Designing a Minibinder Against a Bacterial Glyoxalase

How does a small protein hold on to a surface that mixes greasy and charged groups? This site on a bacterial glyoxalase sets aromatic and aliphatic side chains among acidic ones, across both strands and loops. Covering nonpolar surface releases water, but any polar group buried along the way needs a new partner.

The target sequence: MARITGIGGTFLRSSDPDALTAWYRDILGLGLAEYGQWEQQAGPTVFAAFPADSDYFPGRSMLNFRVDDLAAFVAELGARGVVTEDVQHMEGVGSFTWVTDPEGNRLELWEPSAAR

The starting 70-residue binder: NPLNRRRRMSRSVVQEFADYIAALAGDPEAARILDAVVDELFADAEGDEVVISYSELRRRMSESLRENLR

Backbone model:
Amino acid sequence: MARITGIGGTFLRSSDPDALTAWYRDILGLGLAEYGQWEQQAGPTVFAAFPADSDYFPGRSMLNFRVDDLAAFVAELGARGVVTEDVQHMEGVGSFTWVTDPEGNRLELWEPSAAR
Amino acid sequence: NPLNRRRRMSRSVVQEFADYIAALAGDPEAARILDAVVDELFADAEGDEVVISYSELRRRMSESLRENLR
């Protein structure tokens, strides 16, 4: 029986696709291969459909990236000139911050809670 | 900070935010705890909306998880 096994890609529109790709590769540090393929580590992935009148994020979708050490990653982003919001912690869920990419897409960065 | 701005949120918007947080937790007990937070918020609401920010909503949910999650 055939099944969907995961998300195979995410695609953004951009007025300057090469510059945007470079930002994700060099600033966020996605492990993109030369042709854009990224072998990500396993972990929980969430799909959620927000009500149309939700304004938790602009546009029609938001990416959430898992991060292994959010405090350290925030410091690295700061050194690269990227502004992050204050880190928010939720017991049993993890720690969060948000960044905006060069084209105004809001991104959620999430360090999951350690297993209990 | 857009997450600090208060706005009118319908019950469906608040409930989906709770569901999304519960999904990130990956724990059915978190979902139950957060459902109760939603119920409490709307028990005192005038009409079918509350005025709240996402930061305030997150904080209230975080406090309840801290108090009630095993």

Every complex here is a computed model, and every binding outcome is a prediction drawn from it rather than a measurement. Each mutant alters the binder and is compared with the baseline, the best design so far.

What happens if we change phenylalanine 17 to methionine, in the binder's first helix? Prediction: the mutant ranks better and becomes the baseline. Both side chains rest against target Tyr56, and binder Ser10 gains a hydrogen bond to target Asp53. Flexible methionine may let its neighbors settle more comfortably.

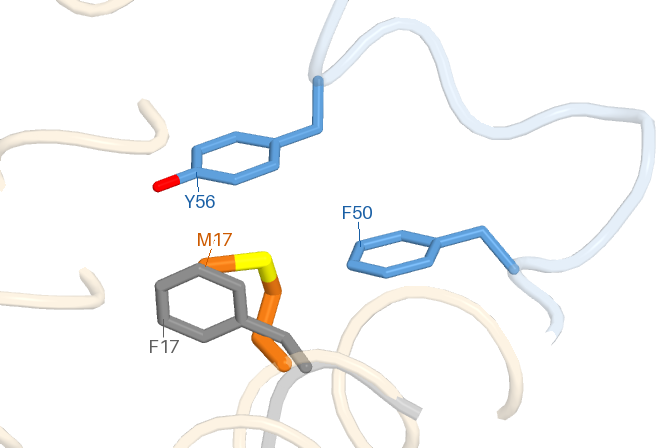
Phenylalanine 17 to methionine beside target Phe50 and Tyr56, with the old side chain gray, the new one orange and target residues blue. Each close-up shows one of several predicted models, with close polar atoms joined by dashes; the discussion ignores those that don't recur across predictions.

What about tyrosine 54 to aspartate, in the third helix? Prediction: this mutant is less likely to bind, by the model. The tyrosine lies against target Asp55 and Tyr56 and hydrogen-bonds to their backbone and to the Asp55 side chain. Aspartate hardly reaches them, and its charge probably suits this acidic loop poorly.

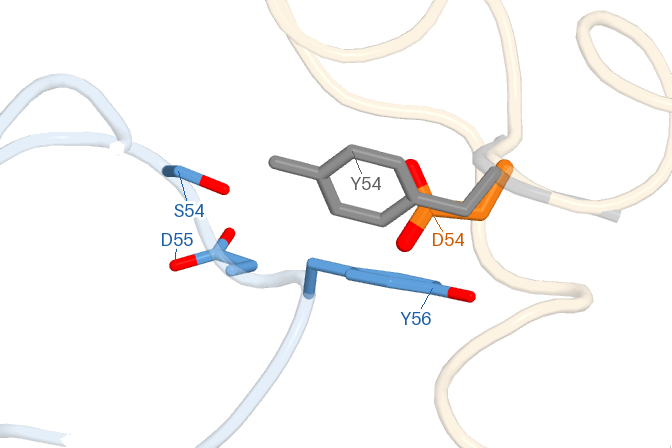
Tyrosine 54 to aspartate, with target Ser54, Asp55 and Tyr56.

One turn along, how does arginine 58 to alanine fare? Prediction: it ranks worse. Arginine hydrogen-bonds to target Tyr56 and Gln88 while lying against Met90 and Trp98, and a methyl group appears too short for either job. Binder Tyr20 also loses contact with target Tyr56.

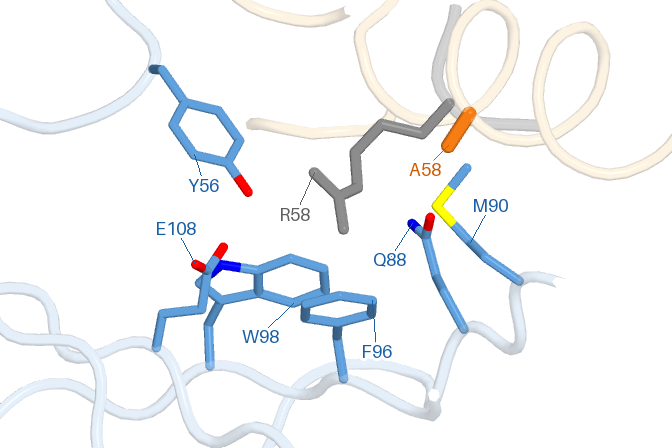
Arginine 58 to alanine, with target residues including Tyr56, Gln88, Met90 and Trp98.

Suppose we combine asparagine 1 to lysine with leucine 69 to phenylalanine, in the terminal loops? Prediction: the ranking is about the same, and the baseline stays. Lysine gives up a hydrogen bond to target Glu85, while phenylalanine extends leucine's contact with target Glu91 to Gly92 and Arg116. The effects may cancel, or both may be small.

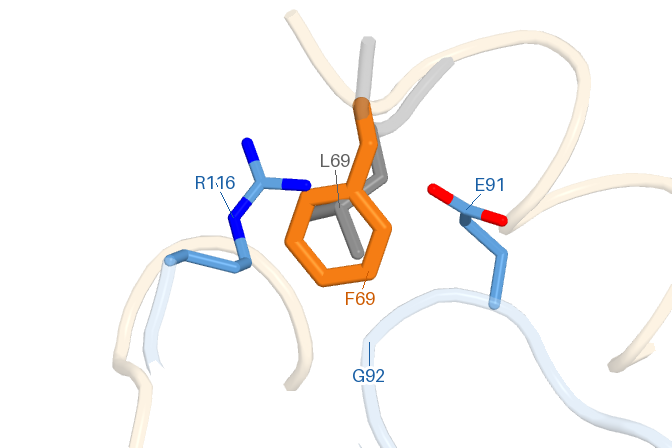
Leucine 69 to phenylalanine, with target Glu91, Gly92 and Arg116.

What does arginine 70 to methionine do at the end of the chain? Prediction: the mutant is about as likely to bind, by the model, and is not kept. Neither residue holds a steady target contact in this comparison, which may explain why the charge matters little.

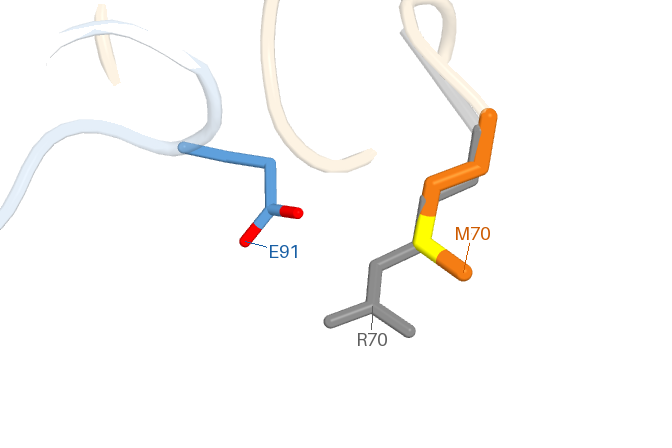
Arginine 70 to methionine, with target Glu91.

Back in the first helix, what follows from valine 13 to glutamate with methionine 17 to tyrosine? Prediction: the pair ranks far worse. Valine sits against target Pro51, Asp53 and Ser54, and glutamate brings negative charge close to target Asp53 and Asp55. Tyr17 touches target Phe50 as well as Tyr56, while binder Tyr20 loses Tyr56. Repulsion and crowding are both plausible, and we cannot separate them.

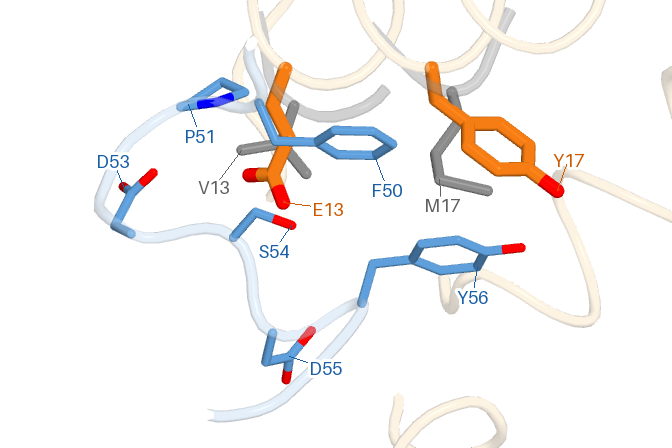
Valine 13 to glutamate and methionine 17 to tyrosine, with target residues including Phe50, Asp53, Asp55 and Tyr56.

How about arginine 58 to lysine together with serine 62 to proline, both in the third helix? Prediction: this mutant is far less likely to bind, by the model. Lysine keeps most of arginine's partners, losing target Gln88 but forming a salt bridge with Glu108. Proline touches target Met90 but forfeits serine's hydrogen bond to the backbone of target His89. It may also distort the helix, though either substitution could be responsible.

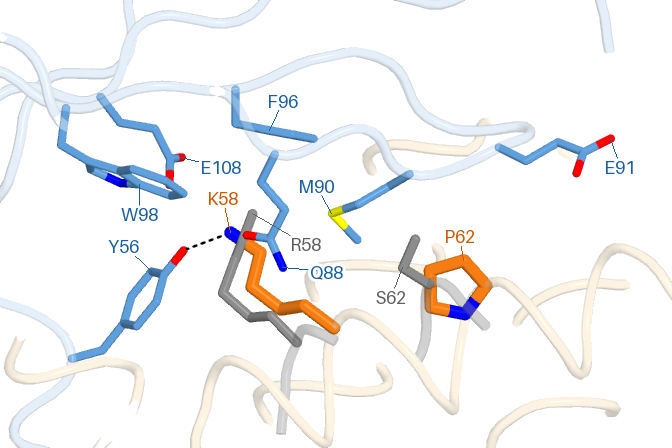
Arginine 58 to lysine and serine 62 to proline, with target residues including Tyr56, Gln88, Met90 and Glu108.

What if we pair asparagine 1 to serine with serine 10 to arginine, in the binder's first strand? Prediction: the mutant ranks better, and both substitutions enter the baseline. Ser1 keeps the hydrogen bond to target Glu85 and adds packing against it. At position 10, a hydrogen bond to target Asp53 becomes a salt bridge. Complementing the acidic loop is an attractive explanation, but the credit belongs to the pair.

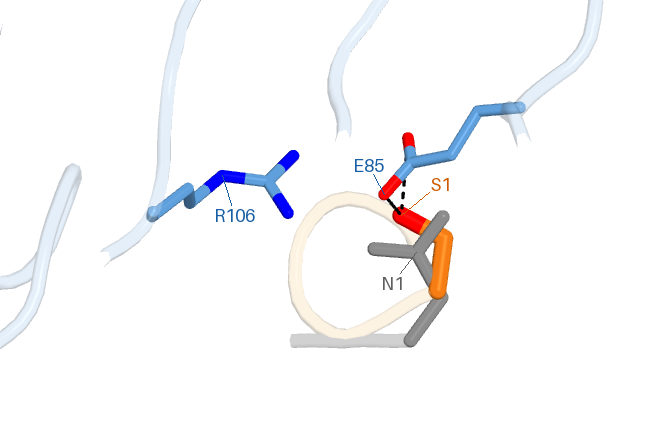
Asparagine 1 to serine, with target Glu85 and Arg106.

Where does arginine 7 to glutamine with serine 62 to arginine leave us? Prediction: the design ranks far worse. In the first strand, a salt bridge to target Asp55 becomes a neutral hydrogen bond. Arg62 lies against target His89 and Met90 without serine's bond to the backbone. Either loss could matter.

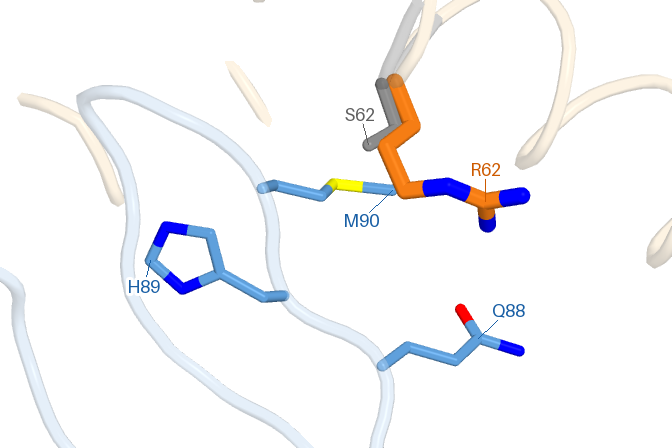
Serine 62 to arginine, with target Gln88, His89 and Met90.

Further along the third helix, what comes of leucine 65 to lysine? Prediction: binding is less likely, by the model. Leucine only grazes target Met90, Glu91 and Val93, whereas lysine settles against Gly92 and Val93. Binder Ala25 loses target Val93, and binder Tyr20 loses its bond to target Tyr56. A charge beside this nonpolar patch may disturb more than it adds.

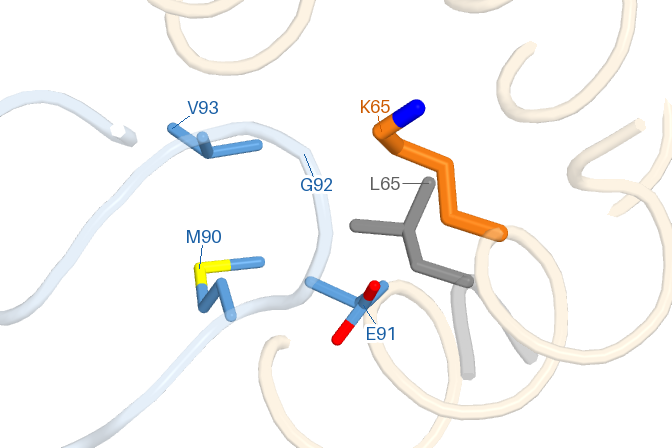
Leucine 65 to lysine, with target Met90, Glu91, Gly92 and Val93.

And methionine 17 to leucine with arginine 66 to tyrosine? Prediction: this combination ranks worse. Position 17 still meets target Tyr56, and position 66 still just brushes target Glu91, so the direct contacts explain little. Elsewhere, hydrogen bonds vanish between binder Tyr20 and target Tyr56, and between binder Tyr54 and target Ser54.

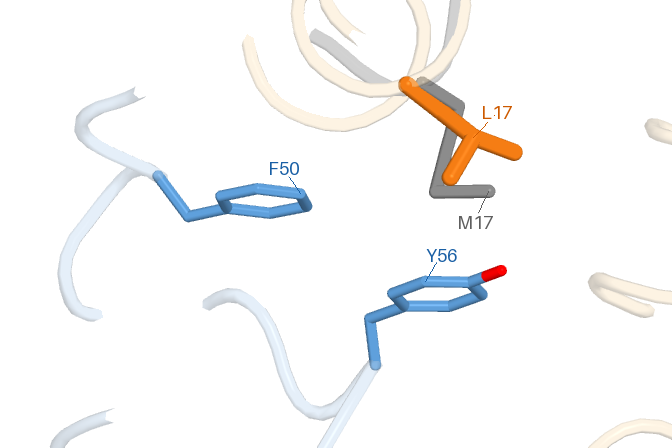
Methionine 17 to leucine, with target Phe50 and Tyr56.

What should we expect from glutamate 16 to arginine with alanine 25 to glutamate, both in the first helix? Prediction: the mutant is far less likely to bind, by the model. Arg16 keeps target Phe50 and Pro51 and adds a hydrogen bond to the backbone of Ala49. Glu25 puts a carboxylate where alanine meets nonpolar target Val93, and binder Tyr20 loses target Tyr56. Shedding water from that carboxylate may be costly, but neither substitution is tested alone.

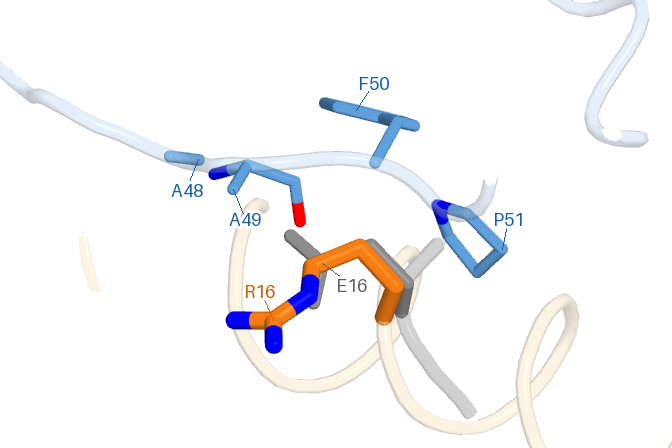
Glutamate 16 to arginine, with target Ala48, Ala49, Phe50 and Pro51.

What is the effect of serine 1 to histidine with tyrosine 20 to leucine? Prediction: it ranks worse. Histidine loses serine's bond to target Glu85. Tyr20, in the first helix, lies against target Phe50 and hydrogen-bonds to Tyr56 and Glu108, while leucine keeps only Phe50. The missing ring and hydroxyl are plausible causes, although position 1 may contribute.

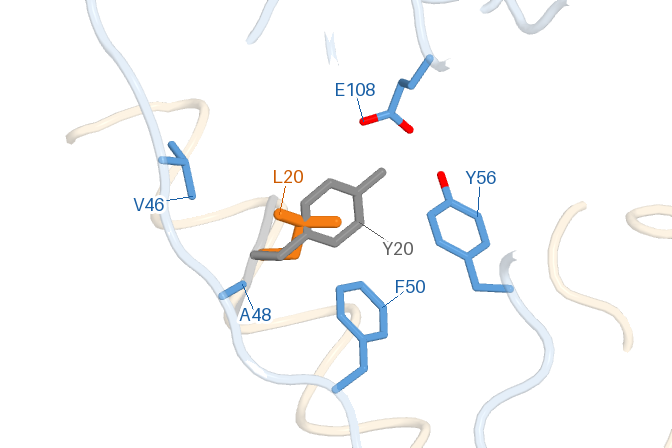
Tyrosine 20 to leucine, with target residues including Phe50, Tyr56 and Glu108.

How does methionine 17 to leucine behave alone? Prediction: it ranks worse, so the loss needs no change at position 66. Leucine still touches target Tyr56, but binder Tyr20 lets go of that residue and binder Tyr54 again loses its bond to target Ser54. Shape seems to matter here beyond greasiness.

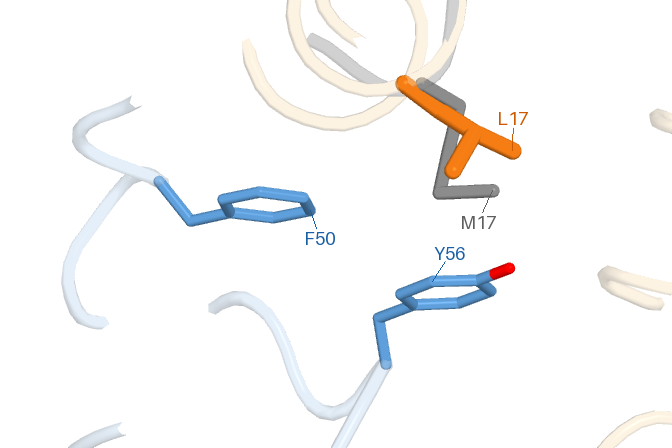
Methionine 17 to leucine as a single substitution, with target Phe50 and Tyr56.

What about proline 2 to alanine, in the opening loop, with methionine 17 to valine? Prediction: the ranking is essentially unchanged, and the baseline stands. Alanine drops proline's faint contacts with target Glu85 and Arg106. Valine meets target Tyr56, and binder Tyr20 keeps its bond there, though binder Ser1 and Tyr54 lose bonds to target Glu85 and Ser54, respectively. Smaller valine may intrude less than leucine, unless Ala2 masks a cost.

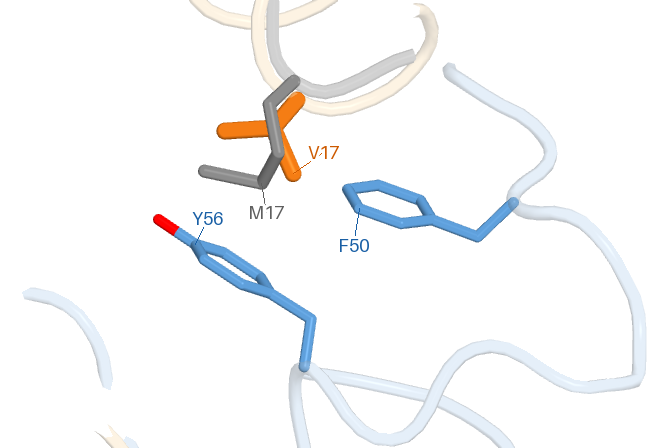
Methionine 17 to valine, with target Phe50 and Tyr56.

What does the model make of arginine 58 to proline? Prediction: the mutant ranks far worse. Like alanine, proline loses the bonds to target Tyr56 and Gln88 and the packing on Trp98, and scarcely reaches Met90. Its ring also removes a backbone hydrogen-bond donor from the helix, which may explain the larger drop.

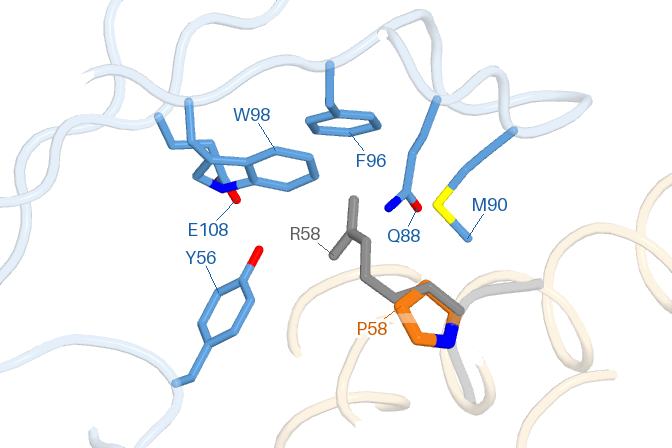
Arginine 58 to proline, with target residues including Tyr56, Gln88, Met90 and Trp98.

The best design carries asparagine 1 to serine, serine 10 to arginine and phenylalanine 17 to methionine. It ranks far better than the start, and its interface is predicted with confidence.

Its sequence: SPLNRRRRMRRSVVQEMADYIAALAGDPEAARILDAVVDELFADAEGDEVVISYSELRRRMSESLRENLR

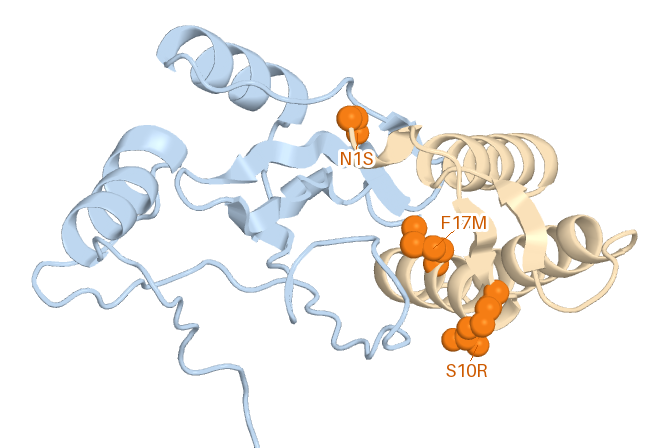
The final complex, with the target pale blue, the binder pale orange and side chains that differ from the start as orange spheres.

So what does this target want? The predictions favor surrounding target Tyr56 with binder Met17, Tyr20, Tyr54 and Arg58. Position 17 does best with flexible methionine, and the other three with large side chains that both pack and hydrogen-bond. Every mutant that loses the bond from binder Tyr20 to target Tyr56 ranks worse, although keeping it is no guarantee.

Around this center, the models favor arginines at binder positions 7 and 10, facing target Asp55 and Asp53, and a small donor at 62 for the backbone of target His89, though this evidence comes from paired substitutions. Binder Leu3, Ile21, Ala23 and Leu24 supply nonpolar packing but remain untested, while positions 69 and 70 appear tolerant. The predictions argue against acids near the target's acidic loop, new charges beside target Val93, leucine at binder position 17 and proline in the third helix.